Mutating a nanobody against a bacterial nucleic acid-binding protein

The target was a bacterial nucleic acid-binding protein: MPTVSNTSPILNLAIVDQLALLRQQFGQIQIPPAVLDELKIDEERPGSHSIQTAITAGWIQVQPVSNQFLVQLLRQTLDGGEAEAISLALELQAEWILLDERDGRKAAKSLDLQVTGVLGVLLRAKESGDLPSLQPVLEELTQNAGFRIAPELLARVLQA

The starting nanobody, numbered sequentially rather than by antibody convention, was: ELQLVESGGGLVQAGGSLTVSCAASGFDYEVYVQGWSRQAPGKERELVAGIFKDGTPKYADTVKGRFTISRDNAKNTLYLQMNSLKPEDTAMYYCARHVLDLRRGVGDDYWGQGTQVTVSG

In silico complex, binder last:
């Protein structure tokens, strides 16, 4: 079953050197062209090398979106990456879509997609033993990637 | 086979109102989103309005406050009520659905043939 990702989960995990968790948990990741464009991997940003390596190795794959009606409708309230990612996930009948932002997650859930994100990936990795501790990675996310976590959610995640 | 048939188009004076409808027939699908696009002569097709499975409507900025999308699930029919019409609303209006084809397990867009709306004056 395919897994589709928006920009934020890939970029944030790459910035904290945890991009490999996506391969470990999902095998292959599908991204639409708008997400590839938003990753800006040719601009030598933090995390760009590991993303480029993942694409070259073939476990992050770019897939065009053929059903443009939903893309156009979603672009009224969502950015292009989210709109294309959600549309692609429906097109492929993806088992998971990775989204971190409230409006994109709400839209995907209203379309009966299963949604996870950076925190879900990190929690699963901690539980499986692939990540020994959450706190250093979460601190790096907030400090270096600008990732925002609701305080109540952060407290629950750290108690795991 | 899913078929979408628009109706209700016609000639109307500026400031007037018109309702177009889209009747769907054929195979039963899970409809995730449906809506309307339009294409004026010499222009690209543009989104007008959509309605999600949960009933949430969305509108293009050019029609907000003037157009209302609605549906009747029992009749499998989508409606677009257009008020305060302007000459700029003149276009062919197409309905569309994004559905899951349960036989093939993939999502598809389906389009109707369109209904012409002409706003004069």
């Amino acid at each position: 079953m395919p897994t589709v990702s928006n920009t934020s989960p890939i970029l944030n995990l790459a910035i904290v050197d945890q991009l490999a968790l996506l391969r470990q948990q999902f095998g292959q990741i599908q991204i639409p062209p708008a997400v590839l464009d938003e990753l800006k991997i040719d601009e030598e940003r933090p995390g760009s090398h590991s993303i480029q390596t993942a694409i070259t190795a073939g476990w992050i794959q770019v897939q065009p979106v053929s059903n443009q009606f939903l893309v156009q409708l979603l672009r009224q309230t969502l950015d292009g990456g989210e709109a294309e990612a959600i549309s692609l996930a429906l097109e492929l009948q993806a088992e998971w879509i990775l989204l971190d932002e409230r409006d994109g997650r709400k839209a995907a859930k209203s379309l009966d997609l299963q949604v996870t994100g950076v925190l879900g990936v990190l929690l699963r990795a901690k539980e499986s033993g692939d990540l020994p501790s959450l706190q250093p990675v979460l601190e790096e996310l907030t400090q270096n990637a600008g990732f925002r976590i609701a305080p109540e959610l952060l407290a629950r995640v750290l108690q795991a | 086979e899913l078929q979408l048939v628009e109706s209700g188009g016609g000639l109307v004076q500026a400031g007037g109102s018109l309702t177009v409808s889209c009747a769907a027939s054929g195979f039963d699908y899970e409809v995730y989103v449906q809506g309307w696009s339009r294409q004026a002569p010499g222009k690209e097709r543009e989104l007008v309005a959509g309605i999600f499975k949960d009933g949430t409507p969305k509108y293009a900025d050019t029609v907000k406050g003037r157009f209302t999308i609605s549906r009747d699930n029992a009749k499998n029919t989508l409606y677009l009520q257009m008020n305060s019409l302007k000459p700029e609303d003149t276009a062919m209006y197409y309905c569309a659905r994004h559905v899951l084809d349960l036989r093939r397990g993939v999502g598809d867009d389906y389009w109707g043939q369109g209904t012409q709306v002409t706003v004069s004056g």

All structures and effects described here were predicted by a structural model and, though plausible, have not been verified by experiment.

The first round changed Gly107 to Val in the binder's CDR3 loop. The glycine had no contacts to assign, because the starting nanobody could not be placed reliably on the target. The modelled interface improved greatly, and this variant became the parent sequence, the basis for further mutations. Val107 lay against target Leu90 and Glu91, and its backbone hydrogen-bonded to target Asn67. Valine probably supplied nonpolar surface while stiffening the loop.

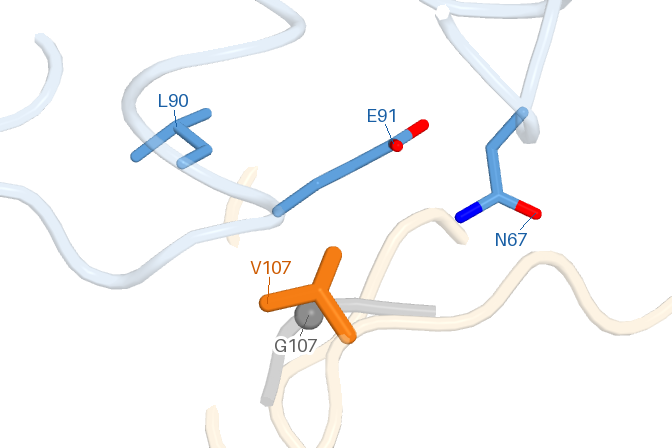
Gly107 to Val, with the old residue in gray, the new one in orange, and target Asn67, Leu90 and Glu91 in blue. Throughout, dashed lines are the polar contacts of just the one model drawn; only those that persist from model to model count as bonds in the text.

Next came Val107 to His, replacing the residue that now met target Asn67, Leu90 and Glu91. The modelled interface deteriorated sharply, and valine stayed. The variant had no dependable binding position, suggesting that a larger, polar ring suited this spot poorly.

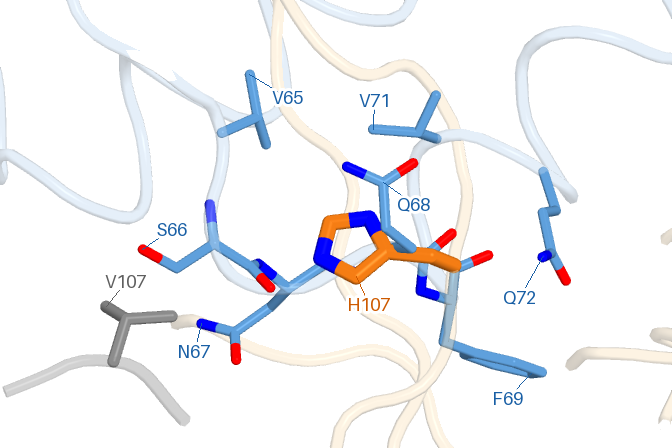
Val107 to His, overlaid on the parent pose near target Ser66, Asn67 and Gln68.

In CDR2, Gly50 to Asp altered a residue that only grazed target Leu73. A large deterioration of the modelled interface followed, and the mutation was dropped. No convincing complex emerged, perhaps because a charged side chain would have been buried beside the leucine.

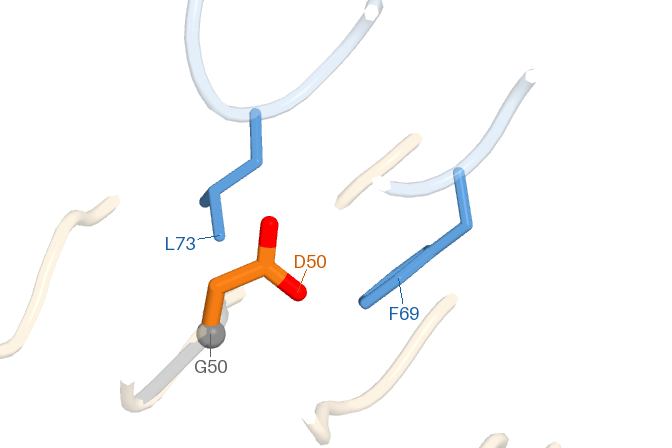
Gly50 to Asp, overlaid on the parent pose beside target Phe69 and Leu73.

His98 to Trp and Asp108 to His were made together in CDR3. His98 had rested against target Asn67 and Leu70, while Asp108 only brushed that asparagine. The modelled interface became far worse, and neither was kept. The nanobody's placement was again uncertain. The bulk of tryptophan was a plausible cause, but the two effects could not be separated.

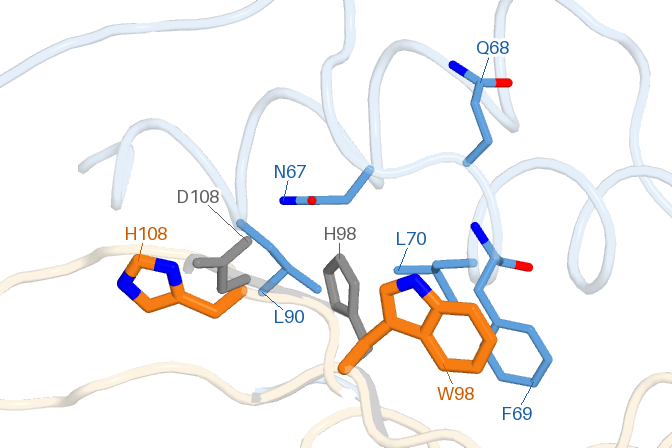
His98 to Trp and Asp108 to His, overlaid on the parent pose near target Asn67, Phe69 and Leu70.

Val33 to Ile lengthened a CDR1 side chain that sat against target Phe69 and Leu70. The modelled interface deteriorated severely, leaving the parent sequence unchanged. One extra methylene group was enough to prevent a reliable fit, which suggested very little spare room here.

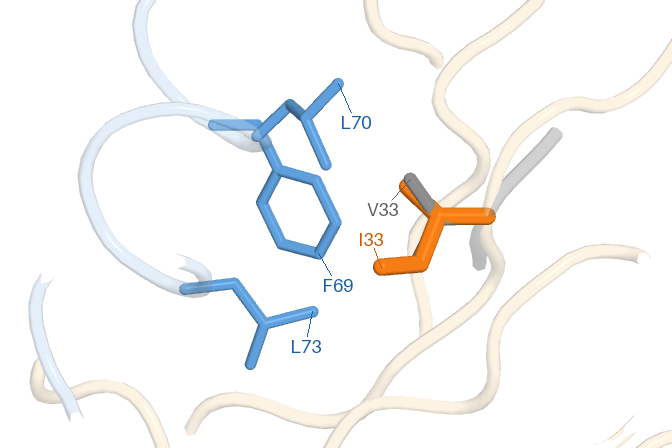
Val33 to Ile beside target Phe69, Leu70 and Leu73.

The next round paired Phe52 to Ile in CDR2 with Asp109 to Ser in CDR3. Phe52 had covered target Leu70, Leu73, Leu74 and Leu111. Asp109 had lain against target Asn67, bonding to it through its own backbone, and had hydrogen-bonded to the backbone of target Phe69. The modelled interface deteriorated, and the pair was set aside. Ile52 reached only target Leu111, and Ser109 only hydrogen-bonded to target Asn67. Binder Lys53, Asp54 and His98 gained contacts, but Val107 lost its backbone bond. Either reduced leucine coverage or the disturbed hydrogen bonds could have been responsible.

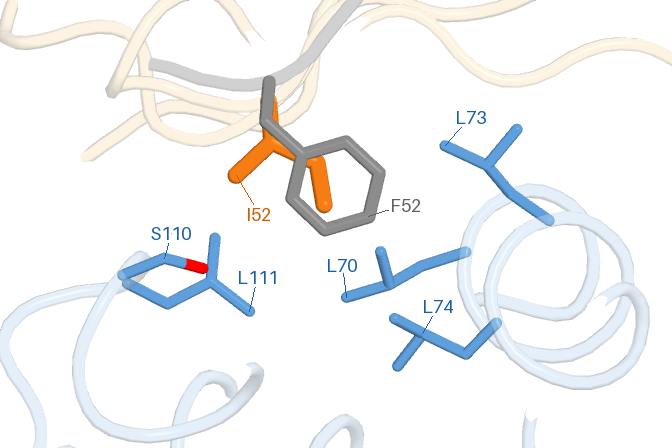
Phe52 to Ile among target Leu70, Leu73, Leu74, Ser110 and Leu111.

Gly105 to Asn and Asp108 to Arg followed in CDR3. The glycine's backbone had hydrogen-bonded to target Gln93, and the aspartate had skimmed target Asn67. The modelled interface improved, and both mutations entered the parent sequence. Asn105 kept the backbone bond and added a side-chain bond to the same glutamine, while Arg108 remained peripheral. Binder Val33 gained contact with target Leu73, and binder His98 eased away from target Asn67. The pairing of amides offered a likely explanation, though the charge reversal at 108 may also have mattered.

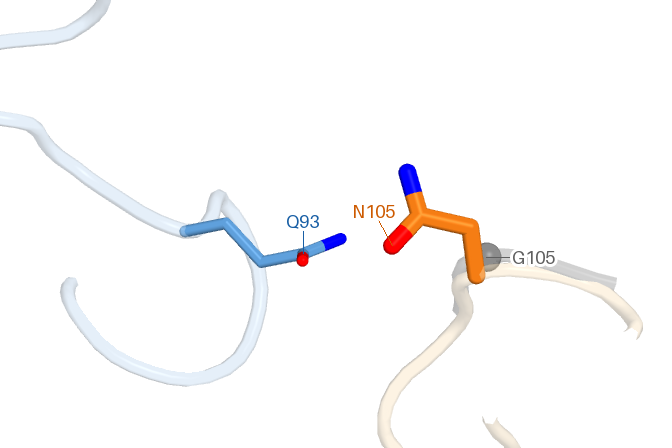
Gly105 to Asn beside target Gln93.

Val33 to Ala shortened the side chain then touching target Phe69, Leu70 and Leu73. This improved the modelled interface and was carried forward. Ala33 met those residues only lightly, but binder Asp109 now pressed against target Phe69, and binder Lys58 traded its hydrogen bond to target Thr77 for packing against Gln76 and Thr77. Given the isoleucine result, a smaller residue probably let the surrounding surfaces settle together.

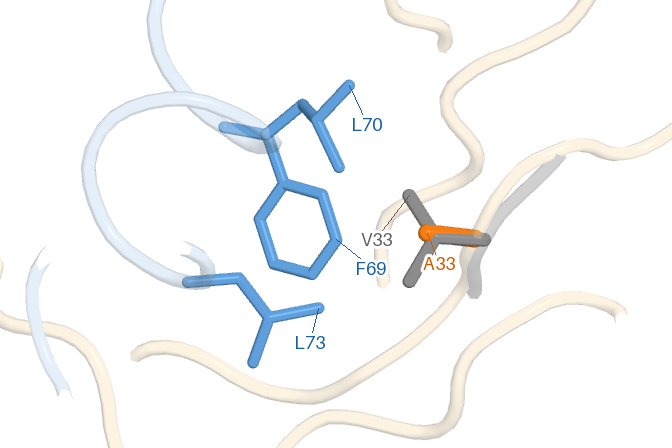
Val33 to Ala facing target Phe69, Leu70 and Leu73.

Asp109 to His replaced a residue that contacted target Asn67 and Phe69 and by now hydrogen-bonded to the target backbone at both Gln68 and Phe69. The modelled interface deteriorated greatly, so aspartate remained. His109 merely leaned on target Asn67. Binder Leu47 and His98 gained hydrogen bonds, but Asn105 and Val107 lost bonds of their own. A carboxylate is well suited to the exposed backbone NH groups at the start of a helix, and histidine probably could not fill that role.

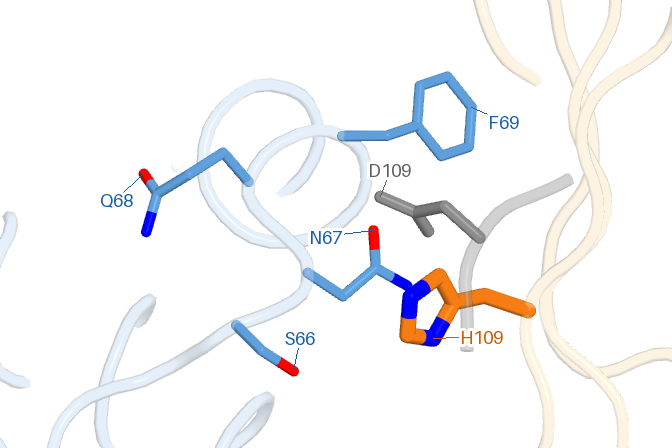
Asp109 to His beside target Ser66, Asn67, Gln68 and Phe69.

In CDR1, Tyr32 to Glu exchanged a ring lying on target Leu90 and Leu111 for an acidic side chain. The result was a much poorer modelled interface, and tyrosine was retained. Glu32 found no lasting contact, and binder Phe52 and Asn105 also lost interactions, although binder Ser37 gained a hydrogen bond to target Gln72. The leucines apparently needed a broad, largely nonpolar partner.

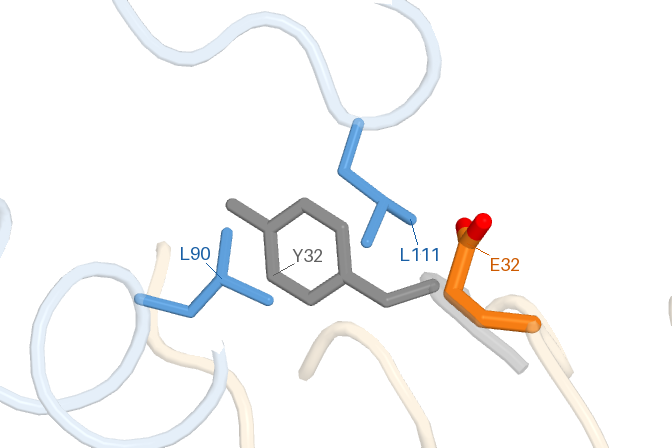
Tyr32 to Glu near target Leu90 and Leu111.

Val107 to Ile was then combined with Arg108 to Phe. The valine had engaged target Asn67, Leu90 and Glu91, while the arginine scarcely reached Asn67. The modelled interface deteriorated markedly, and both were discarded. Ile107 still met target Leu90 and Glu91 but lacked the backbone bond to Asn67, and binder Asn105 no longer bonded to target Gln93. Added bulk at either position may have shifted the loop.

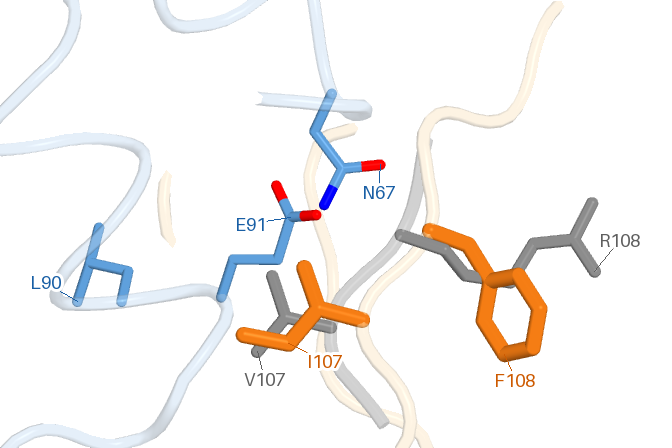
Val107 to Ile and Arg108 to Phe with target Asn67, Leu90 and Glu91.

Gly50 to Phe put an aromatic ring where glycine had lightly touched target Leu73. The modelled interface worsened substantially, and glycine stayed. Phe50 did lie against that leucine, and binder Phe52 and Asp54 gained contacts around target Ser110. However, binder Tyr32, Phe52 and Lys58 parted from target Leu111, Leu70 and Leu73, respectively. Together with the aspartate result, this suggested that position 50 had little room for a side chain.

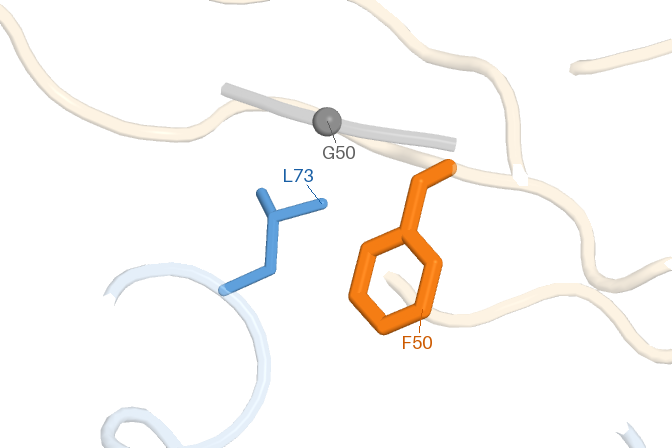
Gly50 to Phe beside target Leu73.

Another round joined His98 to Arg with Asp109 to His. His98 had contacted target Leu70, and Asp109 had bonded along target Asn67, Gln68 and Phe69. The modelled interface deteriorated steeply, and the parent sequence stood. No trustworthy arrangement was found. Because His109 had been damaging alone, the round said little about arginine at 98.

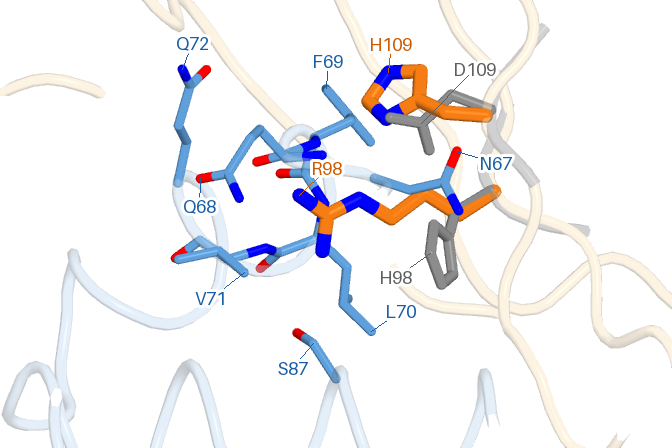
His98 to Arg and Asp109 to His, overlaid on the parent pose near target Asn67, Gln68, Phe69 and Leu70.

Arg108 to Gln removed a positive charge from a residue in glancing contact with target Asn67. The modelled interface was essentially unchanged, and arginine was kept. Gln108 made the same faint contact. The earlier gain therefore probably came from Asn105 or from removing Asp108, rather than from arginine itself.

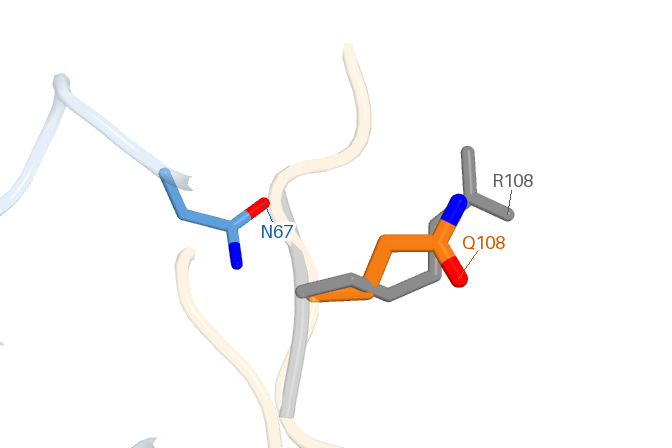
Arg108 to Gln near target Asn67.

Glu30 to Ile in CDR1 was made alongside Phe52 to Ile. Glu30 had sat close to the similarly charged target Asp112, and Phe52 had rested on target Leu70, Leu73 and Leu74. The modelled interface improved, and both joined the parent sequence. Ile30 made no consistent contact, and Ile52 met only target Leu73. Binder Asp54 reached target Ser110, while binder Lys58 exchanged its packing on target Gln76 and Thr77 for a hydrogen bond to the threonine. Relief of charge repulsion was a plausible reason, though neither mutation was tested alone.

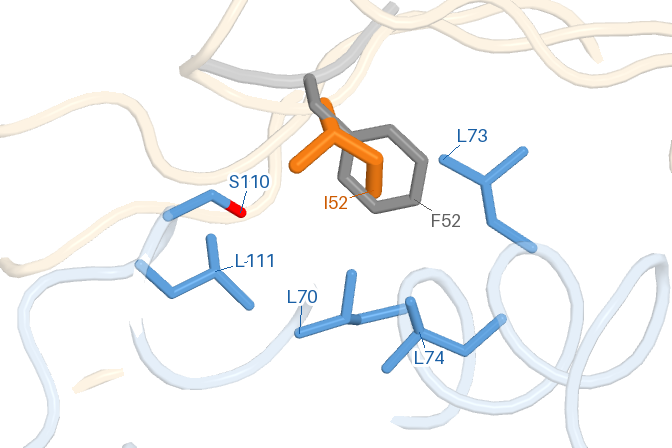
Phe52 to Ile with target Leu70, Leu73, Leu74, Ser110 and Leu111.

Ala33 to His introduced a ring where alanine just reached target Phe69, Leu70 and Leu73. The modelled interface deteriorated drastically, and alanine was retained. The nanobody had no well-defined position, consistent with crowding at this site.

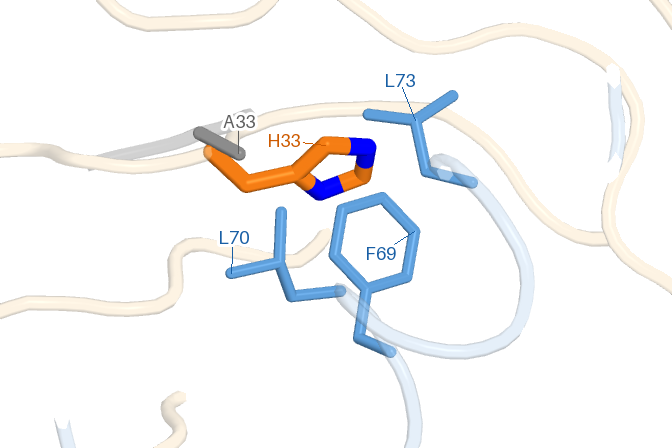
Ala33 to His, overlaid on the parent pose beside target Phe69, Leu70 and Leu73.

Ala33 to Asp was paired with Tyr59 to Phe in CDR2. The alanine had bordered the same nonpolar patch, and the tyrosine had grazed target Gln76. The modelled interface suffered a large deterioration, and neither mutation was adopted. No reliable complex was predicted. A carboxylate in that tight, hydrophobic space seemed the likelier cause, although losing the tyrosine hydroxyl could have contributed.

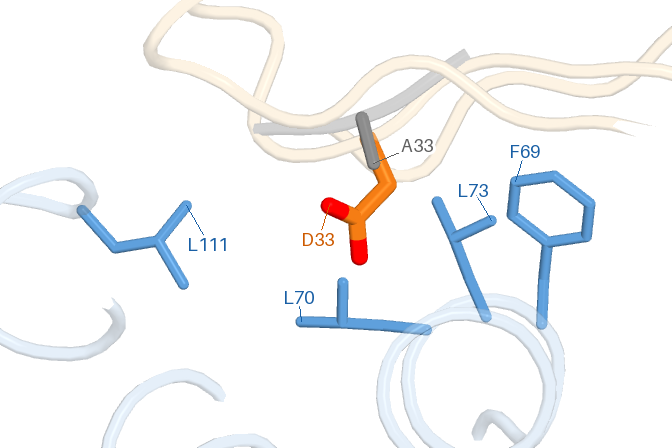
Ala33 to Asp, overlaid on the parent pose near target Phe69, Leu70, Leu73 and Leu111.

The best design overall carried Glu30 to Ile, Val33 to Ala, Phe52 to Ile, Gly105 to Asn, Gly107 to Val and Asp108 to Arg. Its modelled interface was confidently predicted and far better than that of the start. Its sequence was: ELQLVESGGGLVQAGGSLTVSCAASGFDYIVYAQGWSRQAPGKERELVAGIIKDGTPKYADTVKGRFTISRDNAKNTLYLQMNSLKPEDTAMYYCARHVLDLRRNVVRDYWGQGTQVTVSG

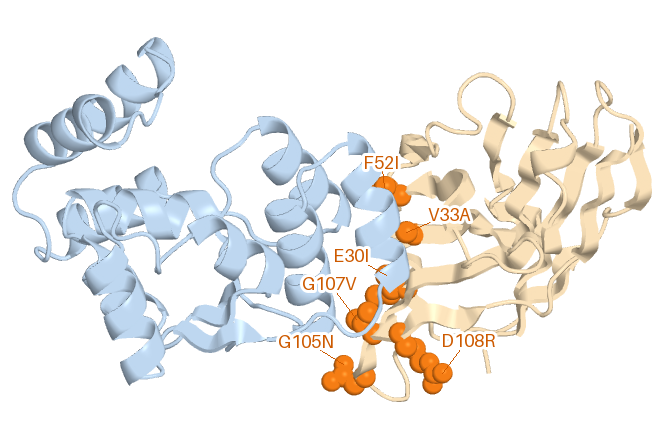
The whole final complex, with the target in pale blue, the binder in pale orange, and side chains that differ from the start as orange spheres.

The predictions favored a binder that covered the target's nonpolar helical surface without crowding it. Binder Leu47, Ala96 and Trp111 met target Phe69, and binder Leu47, Ile52 and Lys58 met target Leu73. Binder His98 lay on target Leu70, while the aromatic ring of binder Tyr32 spanned target Leu90 and Leu111. Compact, nonpolar valine was the preferred residue at binder position 107, and the smallest residues tried did best at 33 and 50, alanine and glycine respectively.

Around that core, the predictions favored well-matched polar groups: binder Asp109 against the target backbone at Gln68 and Phe69, the amide of binder Asn105 at target Gln93, and binder Lys53 in a salt bridge with target Asp112. Binder position 108 accepted either arginine or glutamine. The predictions argued against bulk or charge at binder positions 33 and 50, glutamate at 32, histidine at 107 or 109 and, less certainly, a negative charge near target Asp112.